The target is a bacterial superoxide dismutase with the sequence: MKIIAIEKEFKDVDWSNKSDILEQEARHVHGLYISEYLREIYFTEDNNAVLIMECKSLEHAKEILDELPLVKAKLIKFKIMQLNPYSGYKRIIKKDNIQEK

The starting binder is an antibody Fv with the sequences: VH: EVQLVESGGGLVQPKGSLKLSCAASGFDDEYLSANWVRQAPGKGLEWVARIFPKVNGYVTYYADSVKDRFTISRDDSQSMLYLQMNNLKTEDTAMYYCVRLIFKYWGQGTSVTVSS VL: DIQMTQSPASLSASVGETVTITCRASGNIDDELAWFQQKQGKSPQLLVYNADILVDGVPSRFSGSGSGTQYSLKINSLQPEDFGSYYCQHSYEETYTFGGGTKLEIK

Predicted structure:
Amino acid sequence: MKIIAIEKEFKDVDWSNKSDILEQEARHVHGLYISEYLREIYFTEDNNAVLIMECKSLEHAKEILDELPLVKAKLIKFKIMQLNPYSGYKRIIKKDNIQEK
Amino acid sequence: EVQLVESGGGLVQPKGSLKLSCAASGFDDEYLSANWVRQAPGKGLEWVARIFPKVNGYVTYYADSVKDRFTISRDDSQSMLYLQMNNLKTEDTAMYYCVRLIFKYWGQGTSVTVSS
Amino acid sequence: DIQMTQSPASLSASVGETVTITCRASGNIDDELAWFQQKQGKSPQLLVYNADILVDGVPSRFSGSGSGTQYSLKINSLQPEDFGSYYCQHSYEETYTFGGGTKLEIK
Repeated sequence: MKIIAIEKEFKDVDWSNKSDILEQEARHVHGLYISEYLREIYFTEDNNAVLIMECKSLEHAKEILDELPLVKAKLIKFKIMQLNPYSGYKRIIKKDNIQEK
Repeated sequence: EVQLVESGGGLVQPKGSLKLSCAASGFDDEYLSANWVRQAPGKGLEWVARIFPKVNGYVTYYADSVKDRFTISRDDSQSMLYLQMNNLKTEDTAMYYCVRLIFKYWGQGTSVTVSS
Repeated sequence: DIQMTQSPASLSASVGETVTITCRASGNIDDELAWFQQKQGKSPQLLVYNADILVDGVPSRFSGSGSGTQYSLKINSLQPEDFGSYYCQHSYEETYTFGGGTKLEIK
């Protein structure tokens, strides 16, 4: 199951003096990438993380994310959604098959 | 399919010890916490202990009622979860459940009776 | 440290009625709340997590709501299989706390 996770920060978080937990976060994220639960990770212009994940279910993704150091420390949380394949190509595959002249 | 099977329950005298086991099948994620929850006869649910995954250093947490008497541990290579219970008291009498994946999966429980 | 106060402790209702069970946390738990159903002699079953997300296979007559410190489980059009005990649980900290439970009985 393909899942998108979008970071939401808690309000009024003081990010000063967080270098140790940020290093722990990066090590954890690297582990998730090597294990193939995490496929892609990016930051928005507002420095919010966006993760593309492959998990068995939304519940599986939720617990994986809940164990992240920043989530455990209540510094961030994630909104998660299942992603479905892009269906729009069906329109041009059918159209091309019908419209061959 | 995920299955959790507890074992090791039984009758034990006060101040005795007992070790519970939970075998997981269909469960393959080293990035998940594991928990024990208990329920005394006719009572509500009480969380007992949590062990974090390897990536979090296997850190453990306990309910105040069992702290320093119970030890949770896990063996990820064998998909096993354990609860070592020492210095047992009559109030520890309960059904003990192995619980995984945001409390979605529960075993059927193993019964522990602490009685003179 | 966050305590969960669940109410009512018991509730009698008829098939077809709508009931609401409430849970109050002693501090903000930021929607990290779950609801469980336990039938007599069975293991608990997760119904709702993150306050309002239904687990796959749970009937749509169940719904969770709330935010902050106040949360509710609503059961529309009660069915015979819905009678049993219900528990809330927070997962906001490294430890977990269950509410005291609500026994839902047939009137």

The site is largely helical. One target helix presents His28, Gly31, Leu32 and Ser35, and another presents the acidic Glu59, Glu63, Asp66 and Glu67 alongside Leu58, His60 and Lys62. Around them lie Phe10, Tyr37 and several more lysines. Residues are numbered sequentially along each chain, not by an antibody convention.

All structures and outcomes described here come from a structural model and remain unverified predictions. Each design is built on, and compared with, the best so far, called the current lead.

The first design combines heavy-chain Leu32His + light-chain Ser91Arg. The leucine rests against target His60 and Glu63, while the serine makes no lasting contact. The pair leaves the Fv a much weaker predicted binder. No reliable bound structure emerges, so either the more polar histidine or the bulky arginine could be responsible.

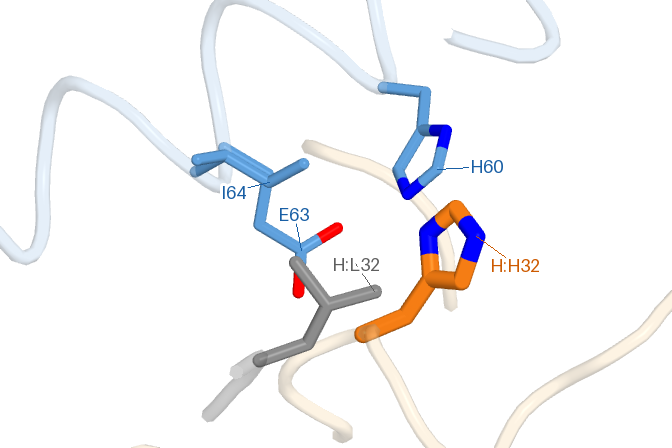
Heavy-chain Leu32His is shown with target His60, Glu63 and Ile64, with the old side chain in gray, the new one in orange and target residues in blue. Each close-up shows one of several predicted models, with close polar atoms joined by dashes; the text goes by what most predictions agree on, which may be fewer bonds.

Heavy-chain Leu32His + Arg50Gly repeats the histidine edit and removes an arginine that forms a salt bridge with target Glu67. Predicted affinity falls far below that of the current lead, again without a dependable binding mode. The shared histidine falls under suspicion, perhaps as a poor substitute for nonpolar packing, but it is never tested alone.

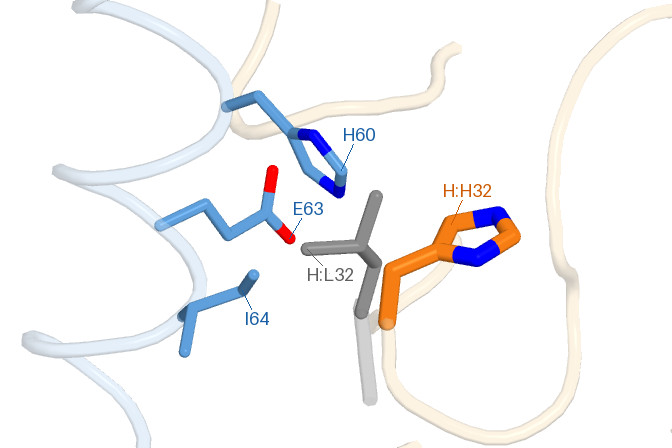
Heavy-chain Leu32His is shown with target His60, Glu63 and Ile64, the variant being laid onto the earlier design's pose.

Heavy-chain Asp28Tyr + Asp29Phe alters CDR-H1, where Asp28 grazes target Tyr37 and Lys56 and Asp29 has no regular partner. Modelled association deteriorates sharply, and the Fv cannot be placed with confidence. Such sparse original contacts explain little, although two aromatic rings may distort a previously acidic loop.

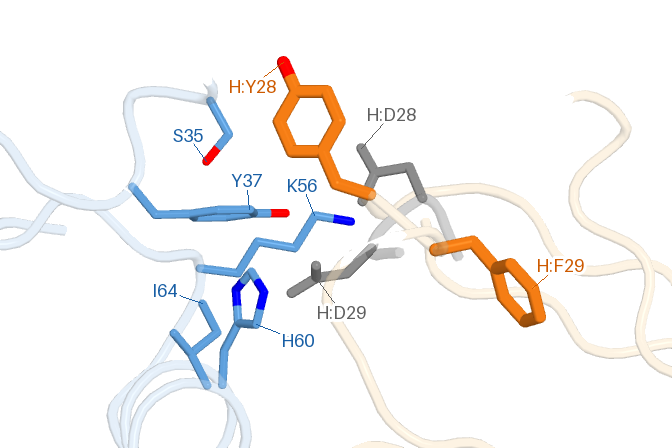
Heavy-chain Asp28Tyr + Asp29Phe is shown with target Ser35, Tyr37, Lys56, His60 and Ile64.

In light-chain Tyr49Phe + Tyr92Trp, the first tyrosine is a framework residue lying on target Glu59 and Lys62. The second, in CDR-L3, lies on target Lys74 and hydrogen-bonds to it through the backbone. Upon these edits, the complex is predicted to form more readily, and the design becomes the current lead. The earlier contacts survive, while Phe49 also reaches target Leu58 and Trp92 reaches target Phe10. Extra hydrophobic packing is a plausible cause, though the two contributions cannot be separated.

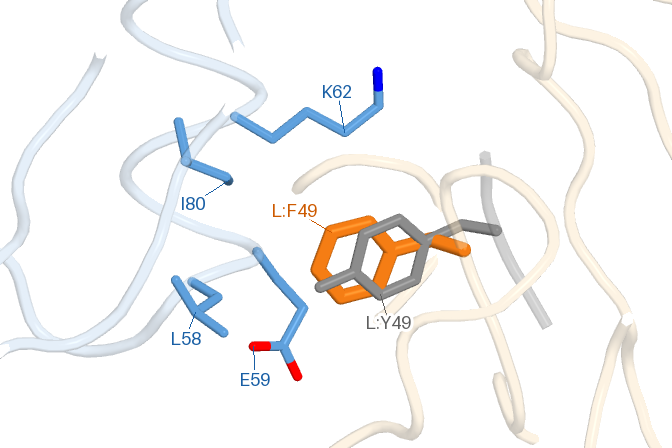
Light-chain Tyr49Phe is shown with target Leu58, Glu59, Lys62 and Ile80.

Consider next heavy-chain Leu101His + light-chain Trp92Glu. The leucine, in CDR-H3, covers target Glu59 and His60 and makes a backbone hydrogen bond to Glu63, while the tryptophan covers target Phe10 and Lys74. These edits severely hurt predicted binding, leaving no credible complex. Both put polar groups where hydrophobic side chains sat, and a possible charge pairing with target Lys74 apparently cannot compensate.

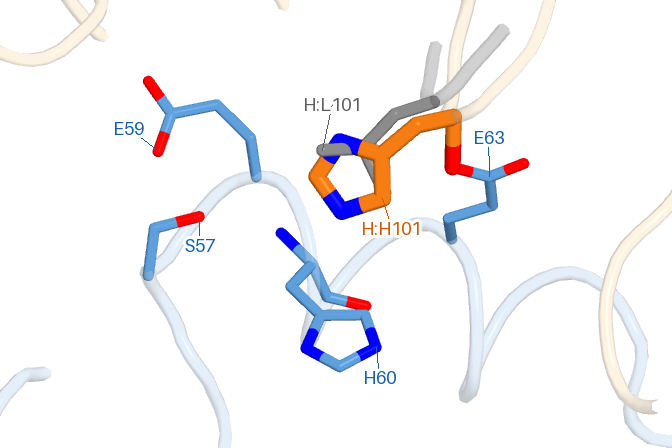
Heavy-chain Leu101His is shown with target Ser57, Glu59, His60 and Glu63.

Heavy-chain Leu32Phe + light-chain Trp92Tyr enlarges a leucine now touching target Glu63 and returns the tryptophan on target Phe10 and Lys74 to tyrosine. With these edits, computed binding weakens. Heavy-chain Phe32 adds a contact with target Ile64, and heavy-chain Leu101 one with Glu63, but the tyrosine falls short of Phe10. That loss may outweigh the gains, or phenylalanine may simply fit less well.

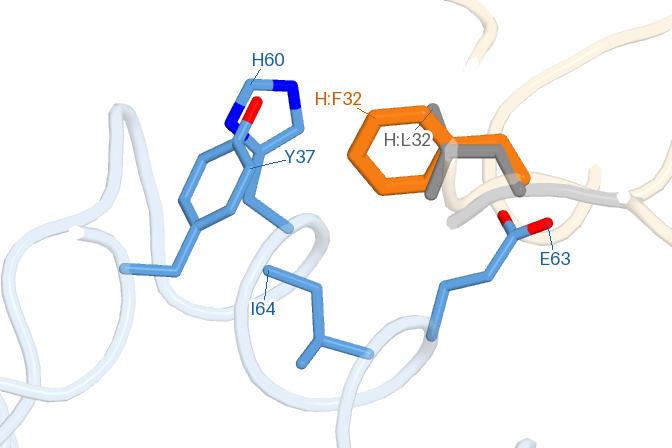
Heavy-chain Leu32Phe is shown with target Tyr37, His60, Glu63 and Ile64.

Heavy-chain Tyr31Arg + Leu101Met replaces the leucine on target Glu59 and His60, and a tyrosine that spans target Gly31, Leu32, Ser35 and Tyr37 and hydrogen-bonds to the Gly31 backbone. The edits yield a stronger predicted binder and are carried forward. Met101 preserves the leucine's contacts, whereas Arg31 touches only target Tyr37. Elsewhere in the heavy chain, Val55 gains a backbone hydrogen bond to target His28, and Arg50 loses its salt bridge. The contacts do not readily explain the gain, though a positive charge may suit the acidic helix nearby.

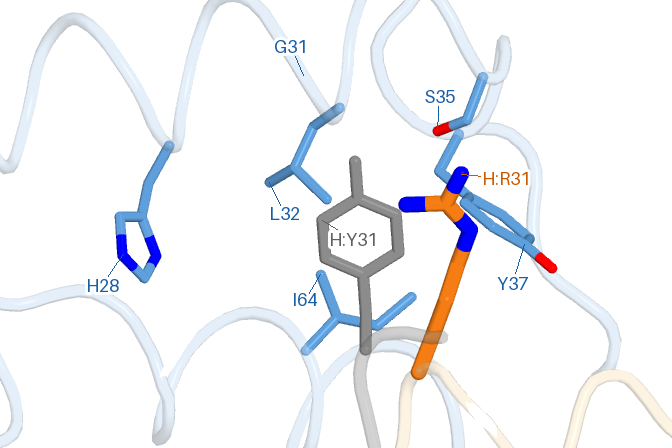
Heavy-chain Tyr31Arg is shown with target His28, Gly31, Leu32, Ser35, Tyr37 and Ile64.

Heavy-chain Ile102Phe + light-chain Phe49Tyr changes two residues that meet target Glu59 and Lys62, the isoleucine also touching Glu63 and the phenylalanine Leu58. Predicted affinity shows no real departure from the current lead, which is retained. Phe102 packs only on target Lys62, keeping its backbone hydrogen bond to Glu63, and Tyr49 trades target Leu58 for a hydrogen bond to Glu59. Heavy-chain Arg50 recovers its salt bridge as heavy-chain Met101 loses its backbone hydrogen bond, so gains and losses may cancel.

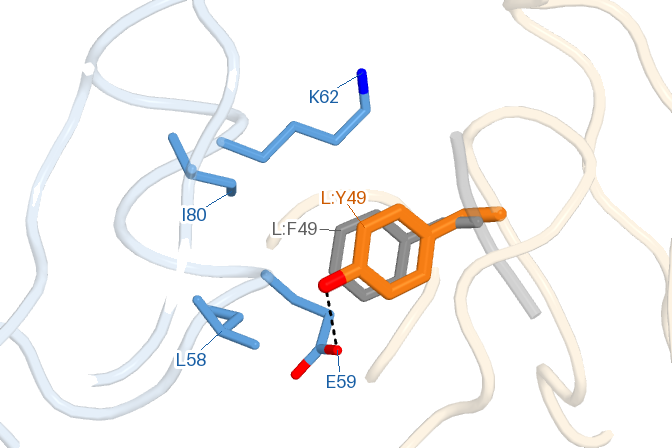
Light-chain Phe49Tyr is shown with target Leu58, Glu59, Lys62 and Ile80.

Heavy-chain Arg31Lys + light-chain Val55Met exchanges the arginine beside target Tyr37 and the valine against target Glu59. With this pair, association appears markedly poorer in the model. Yet Lys31 touches target Ser35 as well as Tyr37, and Met55 still meets Glu59, so the contacts offer no explanation. Arginine's flat guanidinium group may matter beyond its charge, or methionine may be too long for its place.

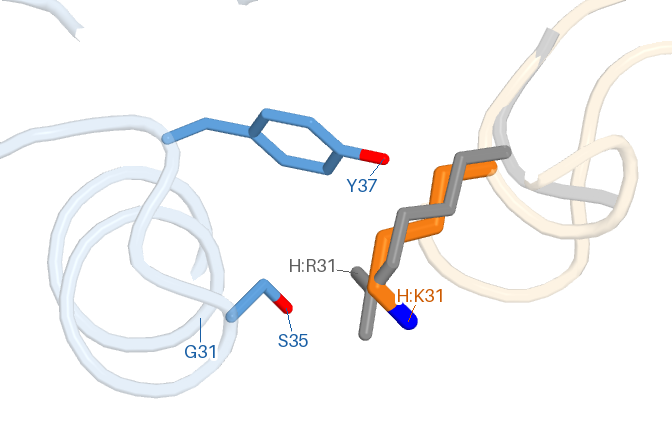
Heavy-chain Arg31Lys is shown with target Gly31, Ser35 and Tyr37.

Heavy-chain Arg31Tyr + light-chain Phe49Tyr restores two starting residues, replacing the arginine on target Tyr37 and the phenylalanine on target Leu58, Glu59 and Lys62. The complex is expected to form less readily. Tyr31 recovers its broad contacts and heavy-chain Arg50 its salt bridge, but Tyr49 misses target Leu58. Also lost are heavy-chain Pro53's contact with target Glu67 and the backbone hydrogen bonds from heavy-chain Val55 and light-chain Asp30 to target His28 and Lys77. Since Phe49Tyr was tolerated in another pairing, the result suggests that arginine is preferred at heavy-chain position 31, despite touching less.

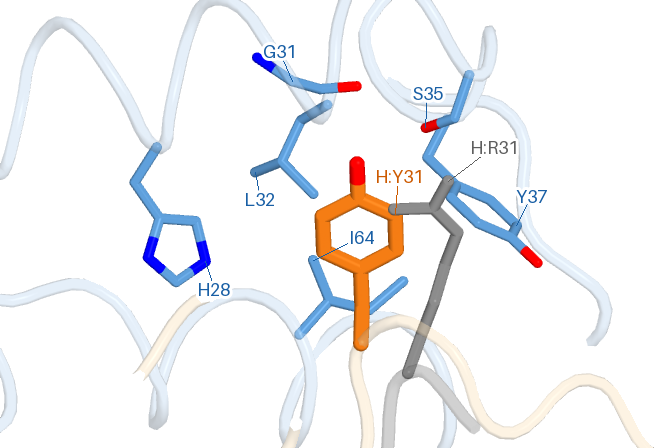
Heavy-chain Arg31Tyr is shown with target His28, Gly31, Leu32, Ser35, Tyr37 and Ile64.

Heavy-chain Val55Ile + light-chain Asn50Thr concerns the valine on target His28 and an asparagine hydrogen-bonded to target Lys62. The edits hardly change predicted binding and are not kept. Ile55 behaves like the valine, while Thr50 only brushes the lysine. The lost hydrogen bond may be offset in the heavy chain, where Arg31 reaches target Ser35 and Arg50 pairs again with target Glu67.

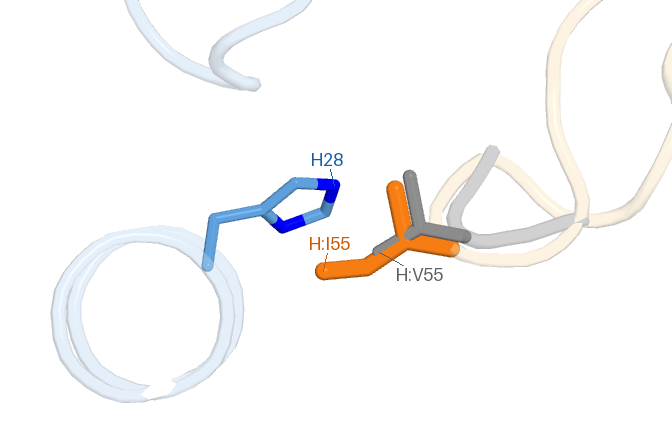
Heavy-chain Val55Ile is shown with target His28.

Light-chain Glu32Phe + Asn50Phe replaces that same asparagine and a glutamate that forms salt bridges with target Lys62 and Lys77, although it lies near the like-charged Asp66. With these edits, computed binding weakens greatly and no trustworthy complex remains. The rings probably deprive the lysines of polar partners and may crowd them, outweighing any relief of repulsion.

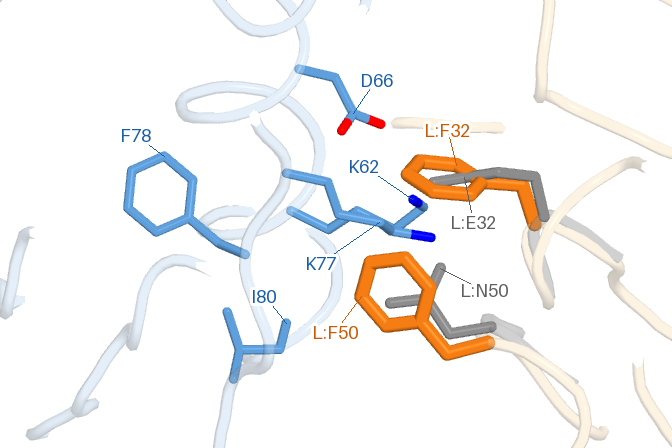
Light-chain Glu32Phe + Asn50Phe is shown with target Lys62, Asp66, Lys77, Phe78 and Ile80, the variant being laid onto the earlier design's pose.

Light-chain Phe49Arg + Asp56Arg replaces the ring on target Leu58, Glu59 and Lys62 and an aspartate that skims Glu59. This leaves a far weaker predicted binder whose position on the target is uncertain. Although target Glu59 might welcome a positive charge, Arg49 would sacrifice aromatic packing and could repel target Lys62.

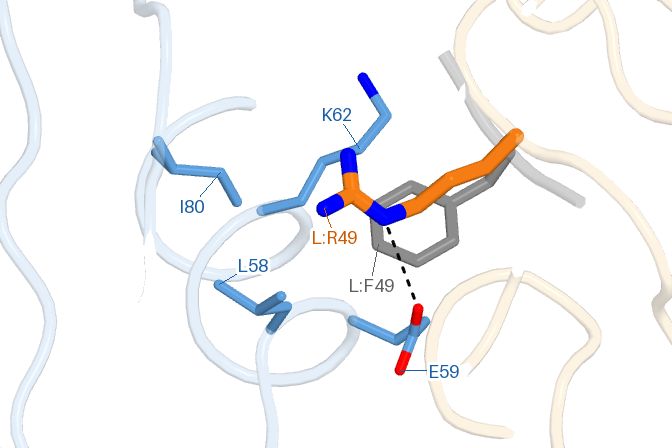
Light-chain Phe49Arg is shown with target Leu58, Glu59, Lys62 and Ile80.

Heavy-chain Phe52Gly + Phe103Gly removes two rings, the first lying on target Glu67 and Lys72 and the second having no consistent target contact. Predicted affinity improves, and this design becomes the current lead. Neither glycine engages the target steadily, but CDR-H1 contacts shift. Heavy-chain Phe27 now meets target Lys56 and His60, Asp29 takes over a hydrogen bond to target Tyr37 from Asp28, and Ser33 gives up its hydrogen bonds to target Glu67. The benefit is probably indirect, with reduced bulk or greater flexibility letting the loops settle differently.

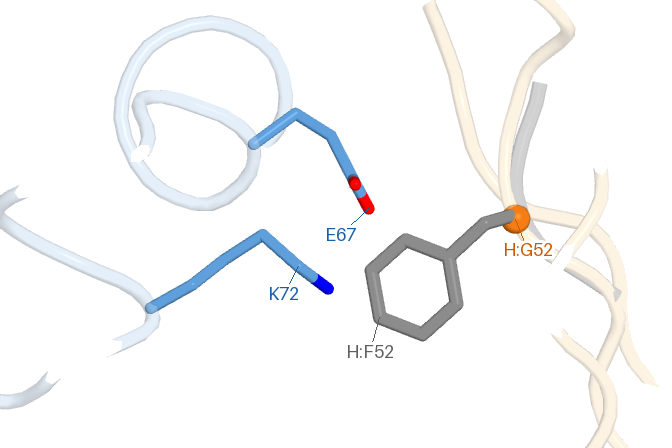
Heavy-chain Phe52Gly is shown with target Glu67 and Lys72.

Heavy-chain Arg31Ser + Lys104Ile removes two positive charges. The arginine now packs on target Leu32 and Tyr37 and hydrogen-bonds to Ser35 and the Gly31 backbone, while the lysine bonds to target Ser57 and forms a salt bridge with Glu59. Modelled association deteriorates. Ser31 only grazes target Tyr37 and Glu67, and Ile104 retains just the packing on Glu59, so lost polar interactions are the likely cost.

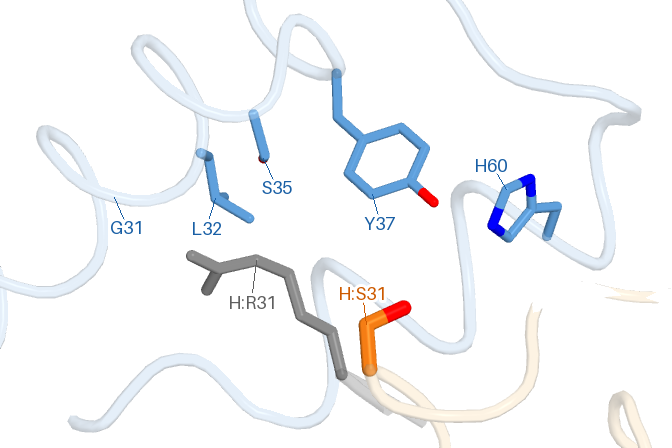
Heavy-chain Arg31Ser is shown with target Gly31, Leu32, Ser35, Tyr37 and His60.

Heavy-chain Leu32Ile + light-chain Asp30Thr edits the leucine on target His60 and Glu63, and an aspartate that touches target Phe10 and pairs with Lys77. The complex is predicted to form about as readily, and the current lead stands. Ile32 keeps only target Glu63, Thr30 keeps its packing without the salt bridge, and heavy-chain Asp29 no longer packs on target Tyr37. Side chains of similar size seem adequate here, and this salt bridge appears dispensable.

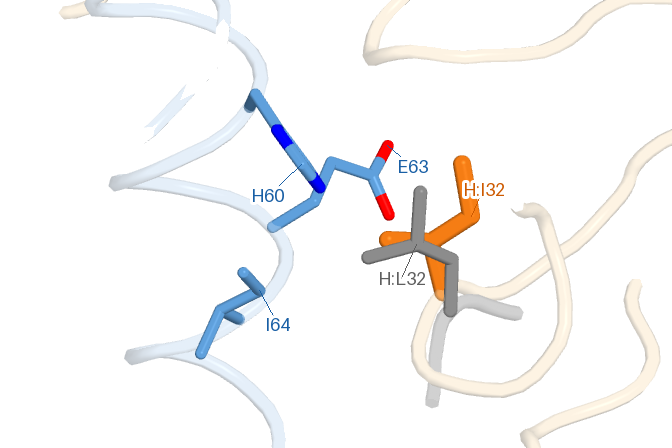
Heavy-chain Leu32Ile is shown with target His60, Glu63 and Ile64.

Heavy-chain Arg31Pro + Pro53Tyr replaces the arginine anchored around target Ser35 and Tyr37, and the proline against target Glu67. The pair greatly harms predicted binding. Tyr53 still meets target Glu67, and heavy-chain Ser33 and Arg50 bond to it again, but Pro31 has no stable contact. Heavy-chain Phe27 loses its packing and Asp29 its hydrogen bond to target Tyr37, suggesting that CDR-H1 is displaced by the rigid proline, the larger tyrosine or both.

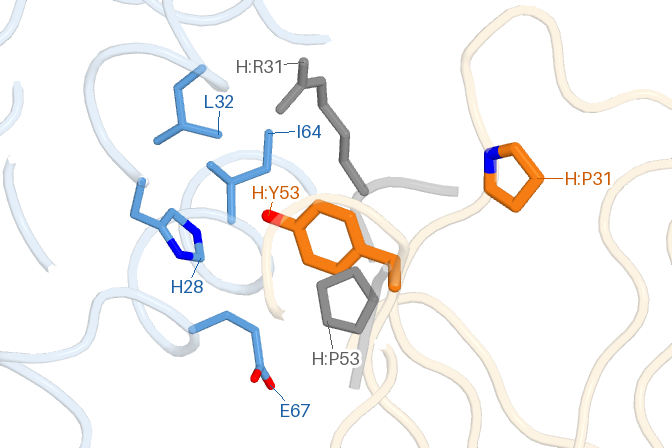
Heavy-chain Arg31Pro + Pro53Tyr is shown with target His28, Leu32, Ile64 and Glu67, the old binder being laid onto the new pose.

Heavy-chain Phe27Leu + light-chain Val55Ala shrinks the residue on target Lys56 and His60 and the one on target Glu59. With these edits, computed binding holds about steady, and the current lead is unchanged. Leu27 only skims Lys56, Ala55 only skims Glu59, and heavy-chain Ile102 loses its packing on target Glu63. A new backbone hydrogen bond from light-chain Asp56 to target Glu59 may compensate, or the lost contacts may contribute little.

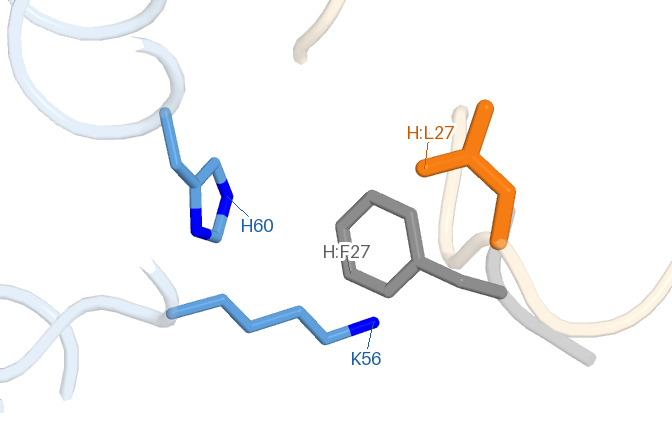
Heavy-chain Phe27Leu is shown with target Lys56 and His60.

The best design overall carries heavy-chain Tyr31Arg + Phe52Gly + Leu101Met + Phe103Gly and light-chain Tyr49Phe + Tyr92Trp. It is predicted to bind far better than the starting Fv, with a confidently modelled interface.

Its sequences are: VH: EVQLVESGGGLVQPKGSLKLSCAASGFDDERLSANWVRQAPGKGLEWVARIGPKVNGYVTYYADSVKDRFTISRDDSQSMLYLQMNNLKTEDTAMYYCVRMIGKYWGQGTSVTVSS VL: DIQMTQSPASLSASVGETVTITCRASGNIDDELAWFQQKQGKSPQLLVFNADILVDGVPSRFSGSGSGTQYSLKINSLQPEDFGSYYCQHSWEETYTFGGGTKLEIK

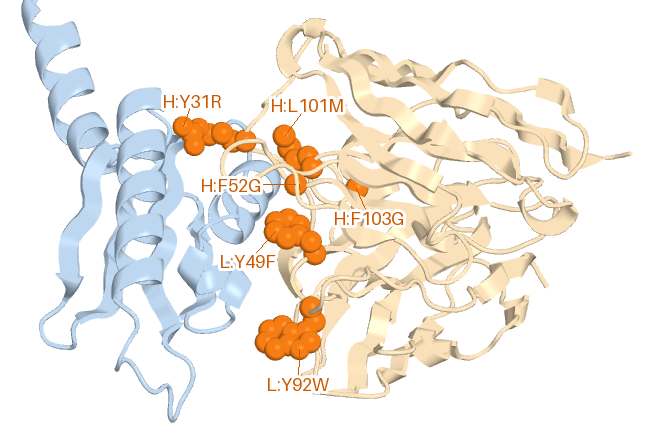
The whole final complex is shown with the target in pale blue, the binder in pale orange and the side chains that differ from the start as orange spheres.

Because the edits came in pairs, preferences at single positions remain inferences. Along the acidic target helix, the predictions favor aliphatic side chains at heavy-chain positions 32, 101 and 102, backbone hydrogen bonds to target Glu63, and heavy-chain Lys104 paired with target Glu59. They favor arginine at heavy-chain position 31, beside target Ser35 and Tyr37, and glycine at heavy-chain positions 52 and 103. In the light chain, they favor Phe49 against target Leu58, Trp92 against target Phe10 and Lys74, and polar residues at positions 32 and 50 facing target Lys62.

The predictions argue against histidine or charged residues at the hydrophobic packing positions, heavy-chain 32 and 101 and light-chain 49 and 92. They also disfavor aromatic pairs at heavy-chain 28 and 29 or light-chain 32 and 50, and every pairing tried that removes heavy-chain Arg31. The salt bridges from heavy-chain Arg50 and light-chain Asp30 appear optional, so well-fitted packing and selected polar contacts seem to matter more than pairing every charge on the target.